Reading a nanobody interface with a thioredoxin-like protein

A tryptophan, its broad ring set just ahead of the thioredoxin family's Cys-Gly-Pro-Cys motif, is the landmark of this site. It belongs to our target, thioredoxin 1-like from Antennarius striatus, whose sequence here may be one domain of the protein. Every structure and binding effect we discuss is computed, and nothing has been measured.

The target: MSSSGEVIVIHSEEEFKTKVLQSSSLVIVDFYAEWCGPCRQFSPVLRKAGKMFKDDVVIVKVDIDEVSTLADTYSVRSIPTVIVFQDGQIVERKEGAMPEQALTAFIQTRIGKK

The starting binder, a 120-residue nanobody: EVQLVESGGGLVQPGGSLRLSCTTSTSLSSLSLVGWYRQAPGKQRELVASIWSDGTTNYADSMKGRFTISRDNARNTVFLEMNNLTTEDTAVYYCNAYKLVGGTYLVSYWGQGTQVTVSS

Predicted complex (target, then binder):
């Protein structure tokens, strides 16, 4: 079913609304597909970040084949794509898998701006 | 950038067959994955079938046995053979392709779609 407990997998637009748009937390959303090689390489990096920053960020994954309407809504043209939400607003967007140090620095910068 | 052009859609009676074609502007071997998605009015786009550059195929569970995806590298064309069609297969069918960039992400390209209408 789901992987580690630090990452939330979204299965519908309704879950996205409640877990991402209505969250008061900094939410990092990873758009991915199960067959995507770079996405699979990025997944353990996201899990580590979720554990490291569990009190500061929420990490969410959206399968673009399962919830294709979200991929359309946010114009996701490449995978993996990370979109960062704060109080329902997009505050950052990045394409491509990141190594652990890059994702850590990226998150720390966003936490500091809160 | 990659352009994808679909053809072969149309009106067909239930139980009938159609073959869709997707011609790519670049070599098929430069694309990691090419496939077909469909979207009926008011519904979410769903995977129908996909084929990797090495010829490996994948089908949505509901499509197995009725649909066949294949590729012709010489023509830069991917085909979807659709058999035993029902009204539930009525949709716009989109060709989709992914190209690996820098080892870190896959970029998607979409065709404009071709209408398939199954009606008596």

Numbering runs sequentially along each chain, without an antibody scheme. At the start, the binder's CDR1, CDR2 and CDR3 loops gather around that tryptophan, the target's Trp35. CDR3 also makes backbone hydrogen bonds with the target's Arg77, Ile79 and Ala97, while the framework meets the target from Asp65 to Asp72. Each design is made from, and compared with, the best so far, which we call the working design.

What happens with phenylalanine in place of Tyr98 and arginine in place of Gly103, both in CDR3? Predicted affinity falls. The ring still rests against the target's Trp35 and Ile79, and the arginine, like the glycine, only grazes its Pro38 and Gln41. The binder's Ser108 loses a hydrogen bond to the target's Arg77 backbone, but we cannot tell which change is responsible.

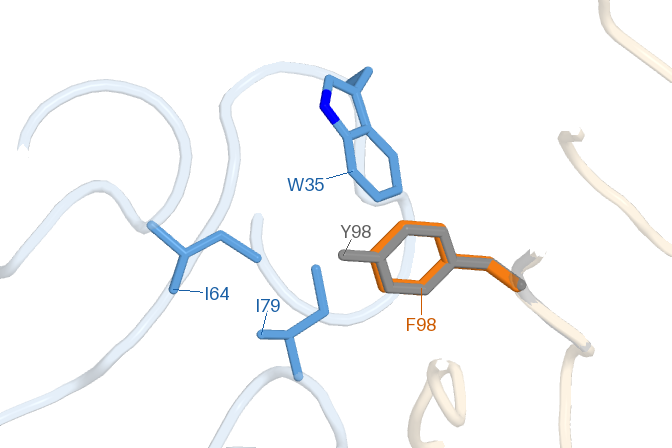
Phenylalanine in place of Tyr98 beside the target's Trp35, Ile64 and Ile79, with the old side chain gray, the new one orange and target residues blue. Each close-up shows one of several predicted models, with close polar atoms joined by dashes; only those that persist from model to model count as bonds in the text.

Suppose phenylalanine in place of Tyr98 comes with serine in place of Val107? This design is predicted to bind much worse. Position 107 only brushes the target's Arg77 and Ser78 either way, but the binder's Ser108 and Gln44 lose hydrogen bonds to the target's backbone. Valine favors an extended chain, so it may help hold CDR3 in shape.

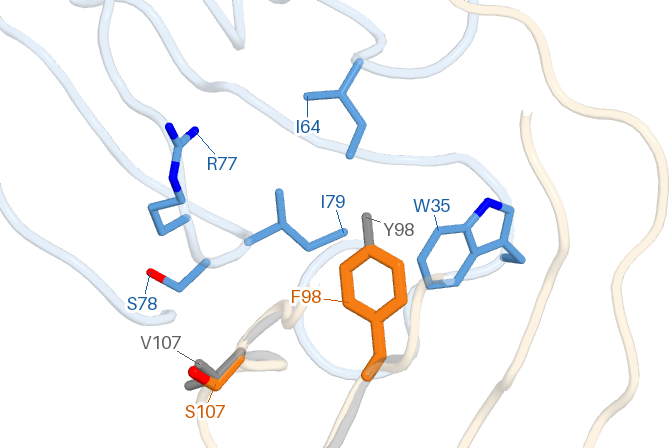
Phenylalanine in place of Tyr98 and serine in place of Val107, with the target's Trp35, Arg77, Ser78 and Ile79.

How about isoleucine in place of Leu100 and glutamine in place of Ser108? The pair is predicted to be very harmful. Isoleucine, branching closer to the backbone, hardly reaches the target's Pro38, where leucine sits snugly. Glutamine lies against the target's Arg77 and keeps the backbone pairing, but gives up serine's side-chain hydrogen bond. Either loss could matter.

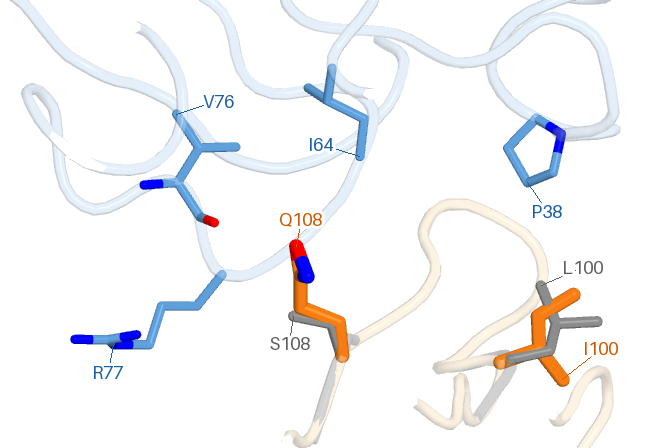
Isoleucine in place of Leu100 and glutamine in place of Ser108, with the target's Pro38, Val76 and Arg77.

What does tyrosine in place of Leu33 do in CDR1? Predicted affinity rises, and this becomes the working design. Both side chains touch the target's Trp35, though a ring may suit that flat surface better. The binder's Trp52 and Leu106 gain contact with the target's Glu34 and Ile79, respectively, while its Tyr37 and Gln44 lose hydrogen bonds, so the benefit may be partly indirect.

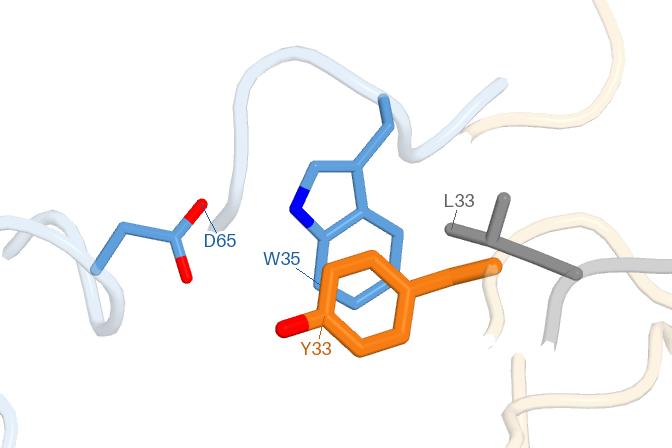
Tyrosine in place of Leu33, with the target's Trp35 and Asp65.

And arginine in place of both Trp52 and Tyr98? The design is predicted to bind worse. Arg52 keeps contact with the target's Trp35 but not Glu34, while Arg98 leaves the target's Ile79 for Ile64 and a salt bridge with Asp65. The binder shifts, and CDR3 loses its hold on the target's Pro38, Ser78 and Ala97, which may outweigh the new charge pair.

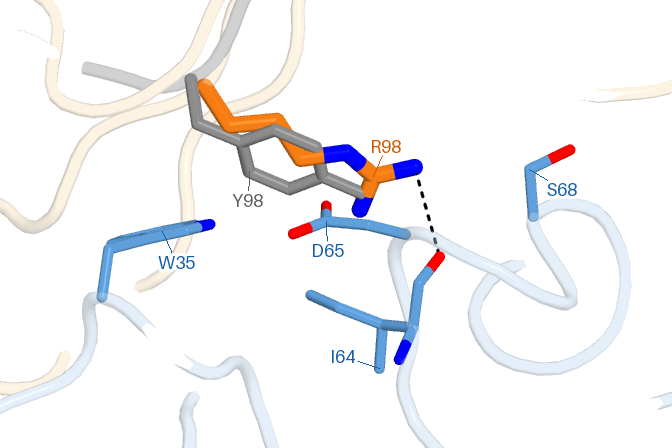
Arginine in place of Tyr98 near the target's Trp35, Ile64 and Asp65, with the old binder overlaid on the new pose.

What if arginine in place of Tyr98 is joined by methionine in place of Ser108? Together they are predicted to be helpful, and both enter the working design. Arg98 trades the ring's contacts with the target's Trp35 and Ile79 for the Asp65 salt bridge. Met108 keeps the backbone pairing with the target's Arg77 and extends to Ile64, Val76 and Ser78. Plausibly, methionine covers greasy surface while arginine answers the acid, although neither is tested alone.

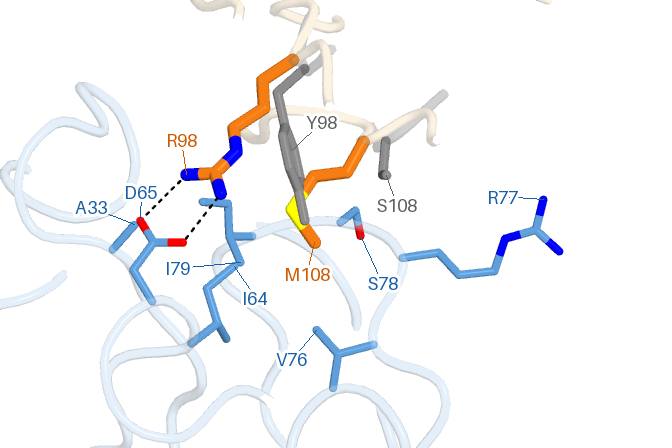
Arginine in place of Tyr98 and methionine in place of Ser108, with the target's Ile64, Asp65, Val76 and Arg77.

What follows from aspartate in place of Leu106? Predicted affinity falls sharply. Leucine nestles among the target's Cys36, Pro38 and Ile79, whereas aspartate keeps the backbone bond to Ile79 and otherwise leans on Trp35. Framework hydrogen bonds to the target's Asp65 and Glu66 also go. The likely cost is a charge, which prefers water, forced into a nonpolar hollow.

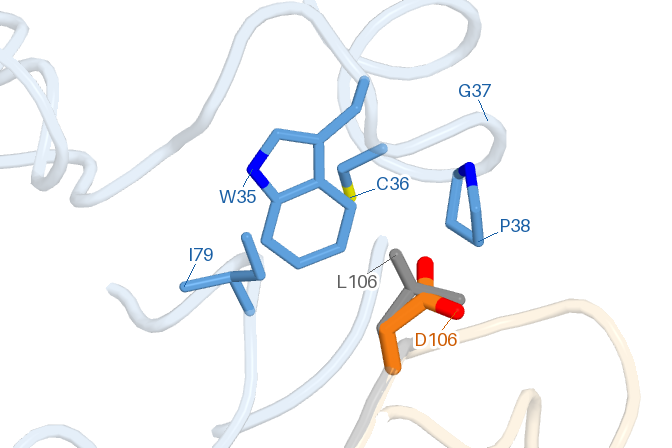
Aspartate in place of Leu106, with the target's Trp35, Cys36, Pro38 and Ile79.

Where do phenylalanine in place of Tyr33 and isoleucine in place of Trp52 take us? To a design predicted to bind far worse. Tyr33 by now only skims the target's Asp65, while phenylalanine presses against both Asp65 and Trp35. Isoleucine retains the Trp35 contact of position 52. Yet the binder moves and its framework hydrogen bonds rearrange, so more contact at one spot need not mean a better overall fit.

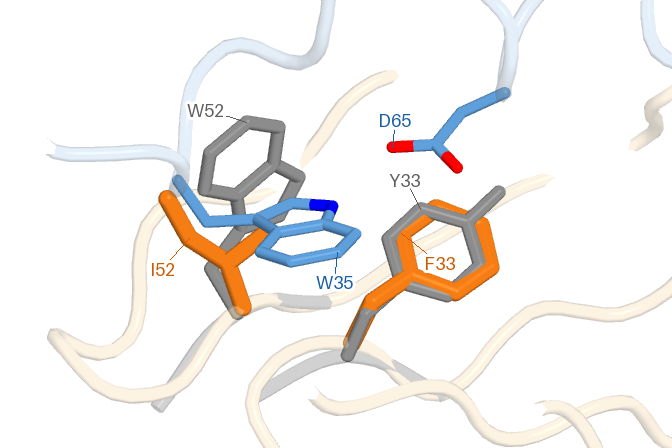
Phenylalanine in place of Tyr33 and isoleucine in place of Trp52 near the target's Trp35 and Asp65, with the old binder superimposed on the new pose.

How does the binder fare with arginine in place of Trp52 and methionine in place of Tyr105? Its predicted affinity rises, and the working design takes both changes. Arginine stays against the target's Trp35, where a positive charge can suit an aromatic face. Methionine keeps tyrosine's contacts with the target's Ser78 and Gly96 and adds Glu95, perhaps through its flexibility. Arg52 also appears in an earlier design predicted to bind worse, so its value may depend on its company.

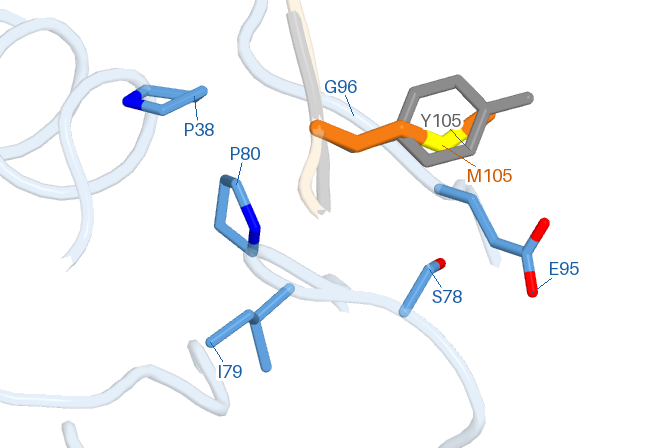
Methionine in place of Tyr105, with the target's Ser78, Glu95 and Gly96.

What about tryptophan in place of Arg52, with methionine in place of Leu106? This combination is predicted to be harmful. Position 52 touches the target's Trp35 either way. Methionine, like aspartate earlier, keeps the backbone bond but trades the target's Cys36, Pro38 and Ile79 side-chain contacts for Trp35. Leucine's shape may matter as well as its greasiness, though the accompanying change clouds that inference.

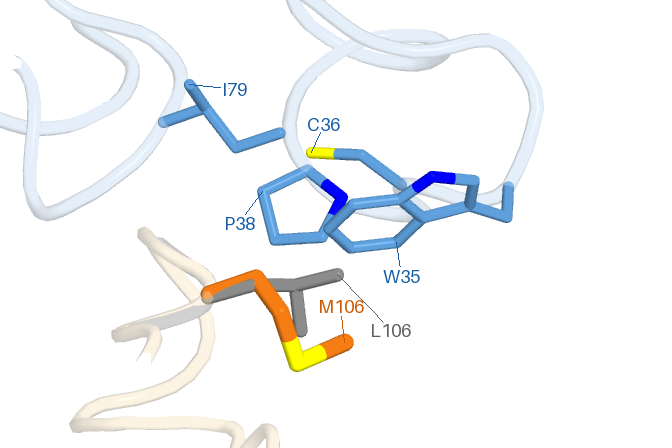
Methionine in place of Leu106, with the target's Trp35, Cys36, Pro38 and Ile79.

What comes of methionine in place of Arg52 and lysine in place of Gly103? Predicted affinity holds about level, and the working design stays. Methionine maintains the contact with the target's Trp35, which the binder's Asn58 now joins, and lysine scarcely meets the target's Pro38 and Gln41. A charge at 52 therefore seems dispensable here.

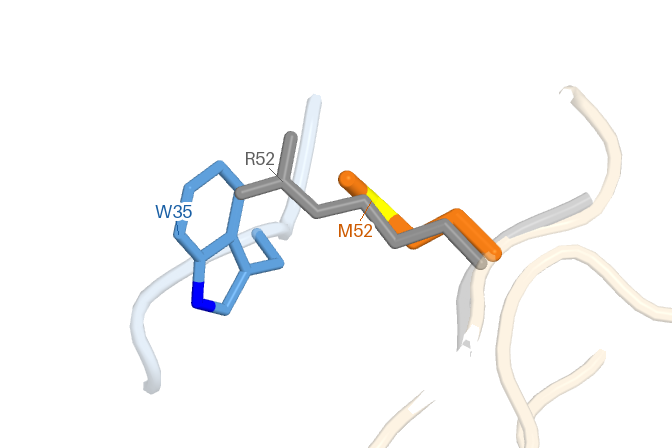
Methionine in place of Arg52, beside the target's Trp35.

Suppose we put histidine in place of Arg98 and aspartate in place of Met108? The result is predicted to bind much worse, and no reliable arrangement of the complex emerges. We can only reason from the old contacts: histidine is short and mostly neutral, a poor partner for the target's Asp65, and aspartate would bring a charge toward its nonpolar Ile64 and Val76.

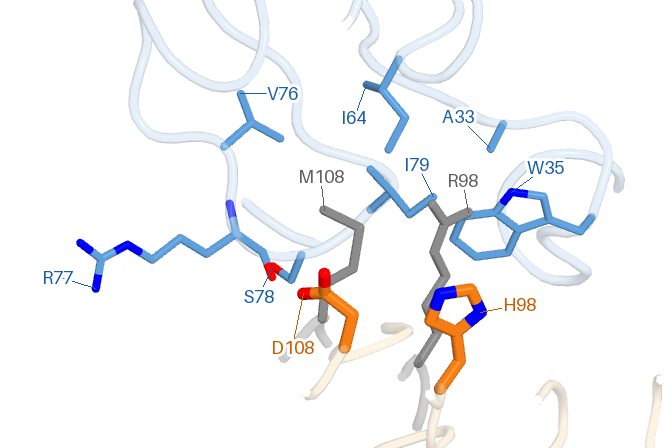
Histidine in place of Arg98 and aspartate in place of Met108, with the target's Trp35, Ile64, Val76 and Arg77.

And aspartate in place of Leu106 together with glutamine in place of Met108? Predicted affinity falls steeply. The backbone bonds survive, but position 106 lets go of the target's Pro38 and the Ile79 side chain, and 108 leaves Ile64 and Val76, both turning to Trp35. The aspartate is already predicted to be very harmful alone, so glutamine's share is unclear.

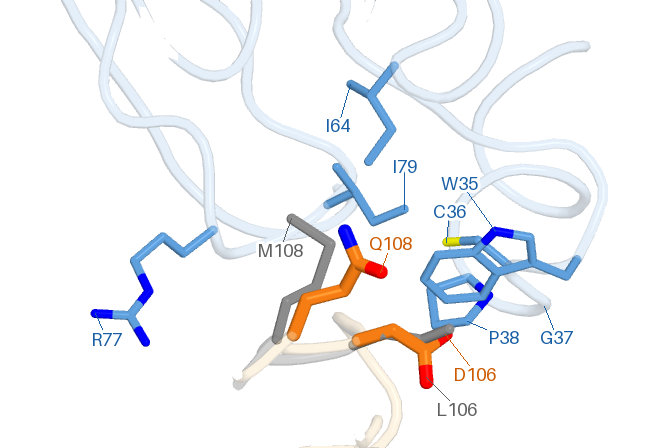
Aspartate in place of Leu106 and glutamine in place of Met108, with the target's Trp35, Pro38, Ile64 and Ile79.

What does serine do in place of both Leu100 and Thr104? It is predicted to be very harmful. Ser104 preserves the backbone bond to the target's Ala97, but Ser100 finds no lasting partner, and framework bonds to the target's Asp65 and Glu66 disappear. As with isoleucine at 100, losing the cover over the target's Pro38 is a plausible cause, though each time another change comes along.

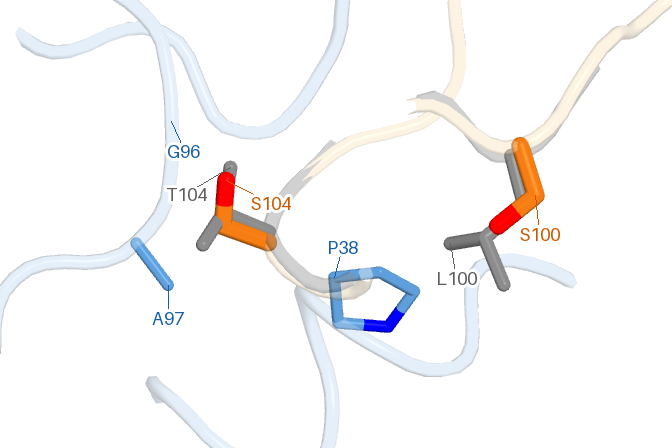
Serine in place of Leu100 and of Thr104, with the target's Pro38, Gly96 and Ala97.

How about asparagine in place of Gly103 and isoleucine in place of Val107? These changes are predicted to be harmless, though no improvement, and are not kept. Both positions remain at the fringe, 103 by the target's Pro38 and Gln41, and 107 by its Arg77 and Ser78. Isoleucine shares valine's branching, which the earlier serine lacks.

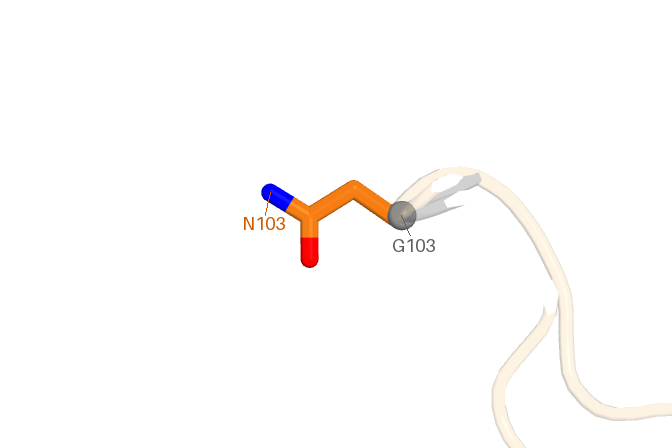
Asparagine in place of Gly103, with no target residue near enough to draw.

What happens with phenylalanine in place of Arg98 and glutamine in place of Thr104? The design is predicted to bind far worse. The ring settles against the target's Trp35, Ile64 and Ile79, but the Asp65 salt bridge is gone, as are the binder's Gln44 bonds to the Glu66 and Ser68 backbone. Gln104 still pairs with the target's Ala97. The lost charge pair is a likely contributor, although threonine's side chain may matter too.

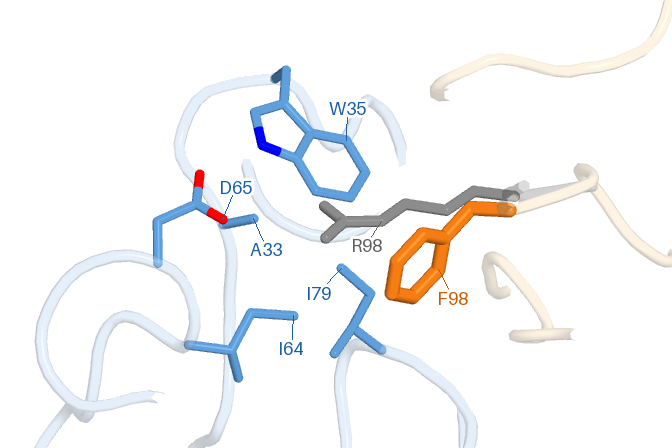
Phenylalanine in place of Arg98, with the target's Trp35, Ile64, Asp65 and Ile79.

The best design overall thus carries Tyr33, Arg52, Arg98, Met105 and Met108. It is predicted to bind far better than the starting nanobody, and its interface is modelled with confidence.

Its sequence: EVQLVESGGGLVQPGGSLRLSCTTSTSLSSLSYVGWYRQAPGKQRELVASIRSDGTTNYADSMKGRFTISRDNARNTVFLEMNNLTTEDTAVYYCNARKLVGGTMLVMYWGQGTQVTVSS

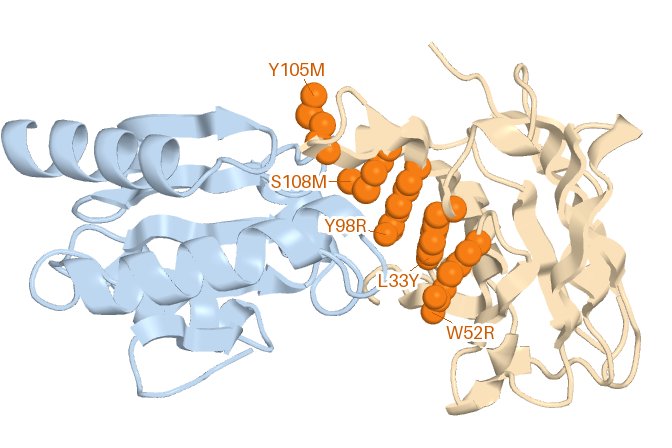
The whole final complex, with the target pale blue, the binder pale orange and the side chains that differ from the start as orange spheres.

So what does this target want? The predictions favor a CDR3 whose backbone at 104, 106 and 108 pairs with the target's Ala97, Ile79 and Arg77, backed by well-fitting nonpolar side chains: Leu106 among the target's Cys36, Pro38 and Ile79, Leu100 over its Pro38, and Met108 against its Ile64 and Val76. They favor Arg98, in company with Met108, facing the target's Asp65, and Met105 along its Glu95 and Gly96. At the target's Trp35 they favor Tyr33 and a long side chain such as arginine or methionine at 52. The binder's unchanged Tyr37, Gln44 and Arg45 supply polar contacts from the target's Asp65 to Asp72.

Position 103 looks tolerant, and 107 accepts valine or isoleucine. The clearest thing to avoid is aspartate at 106. Paired changes also warn against aspartate or glutamine at 108, shorter side chains at 100, replacing Thr104 and giving up the salt bridge at 98.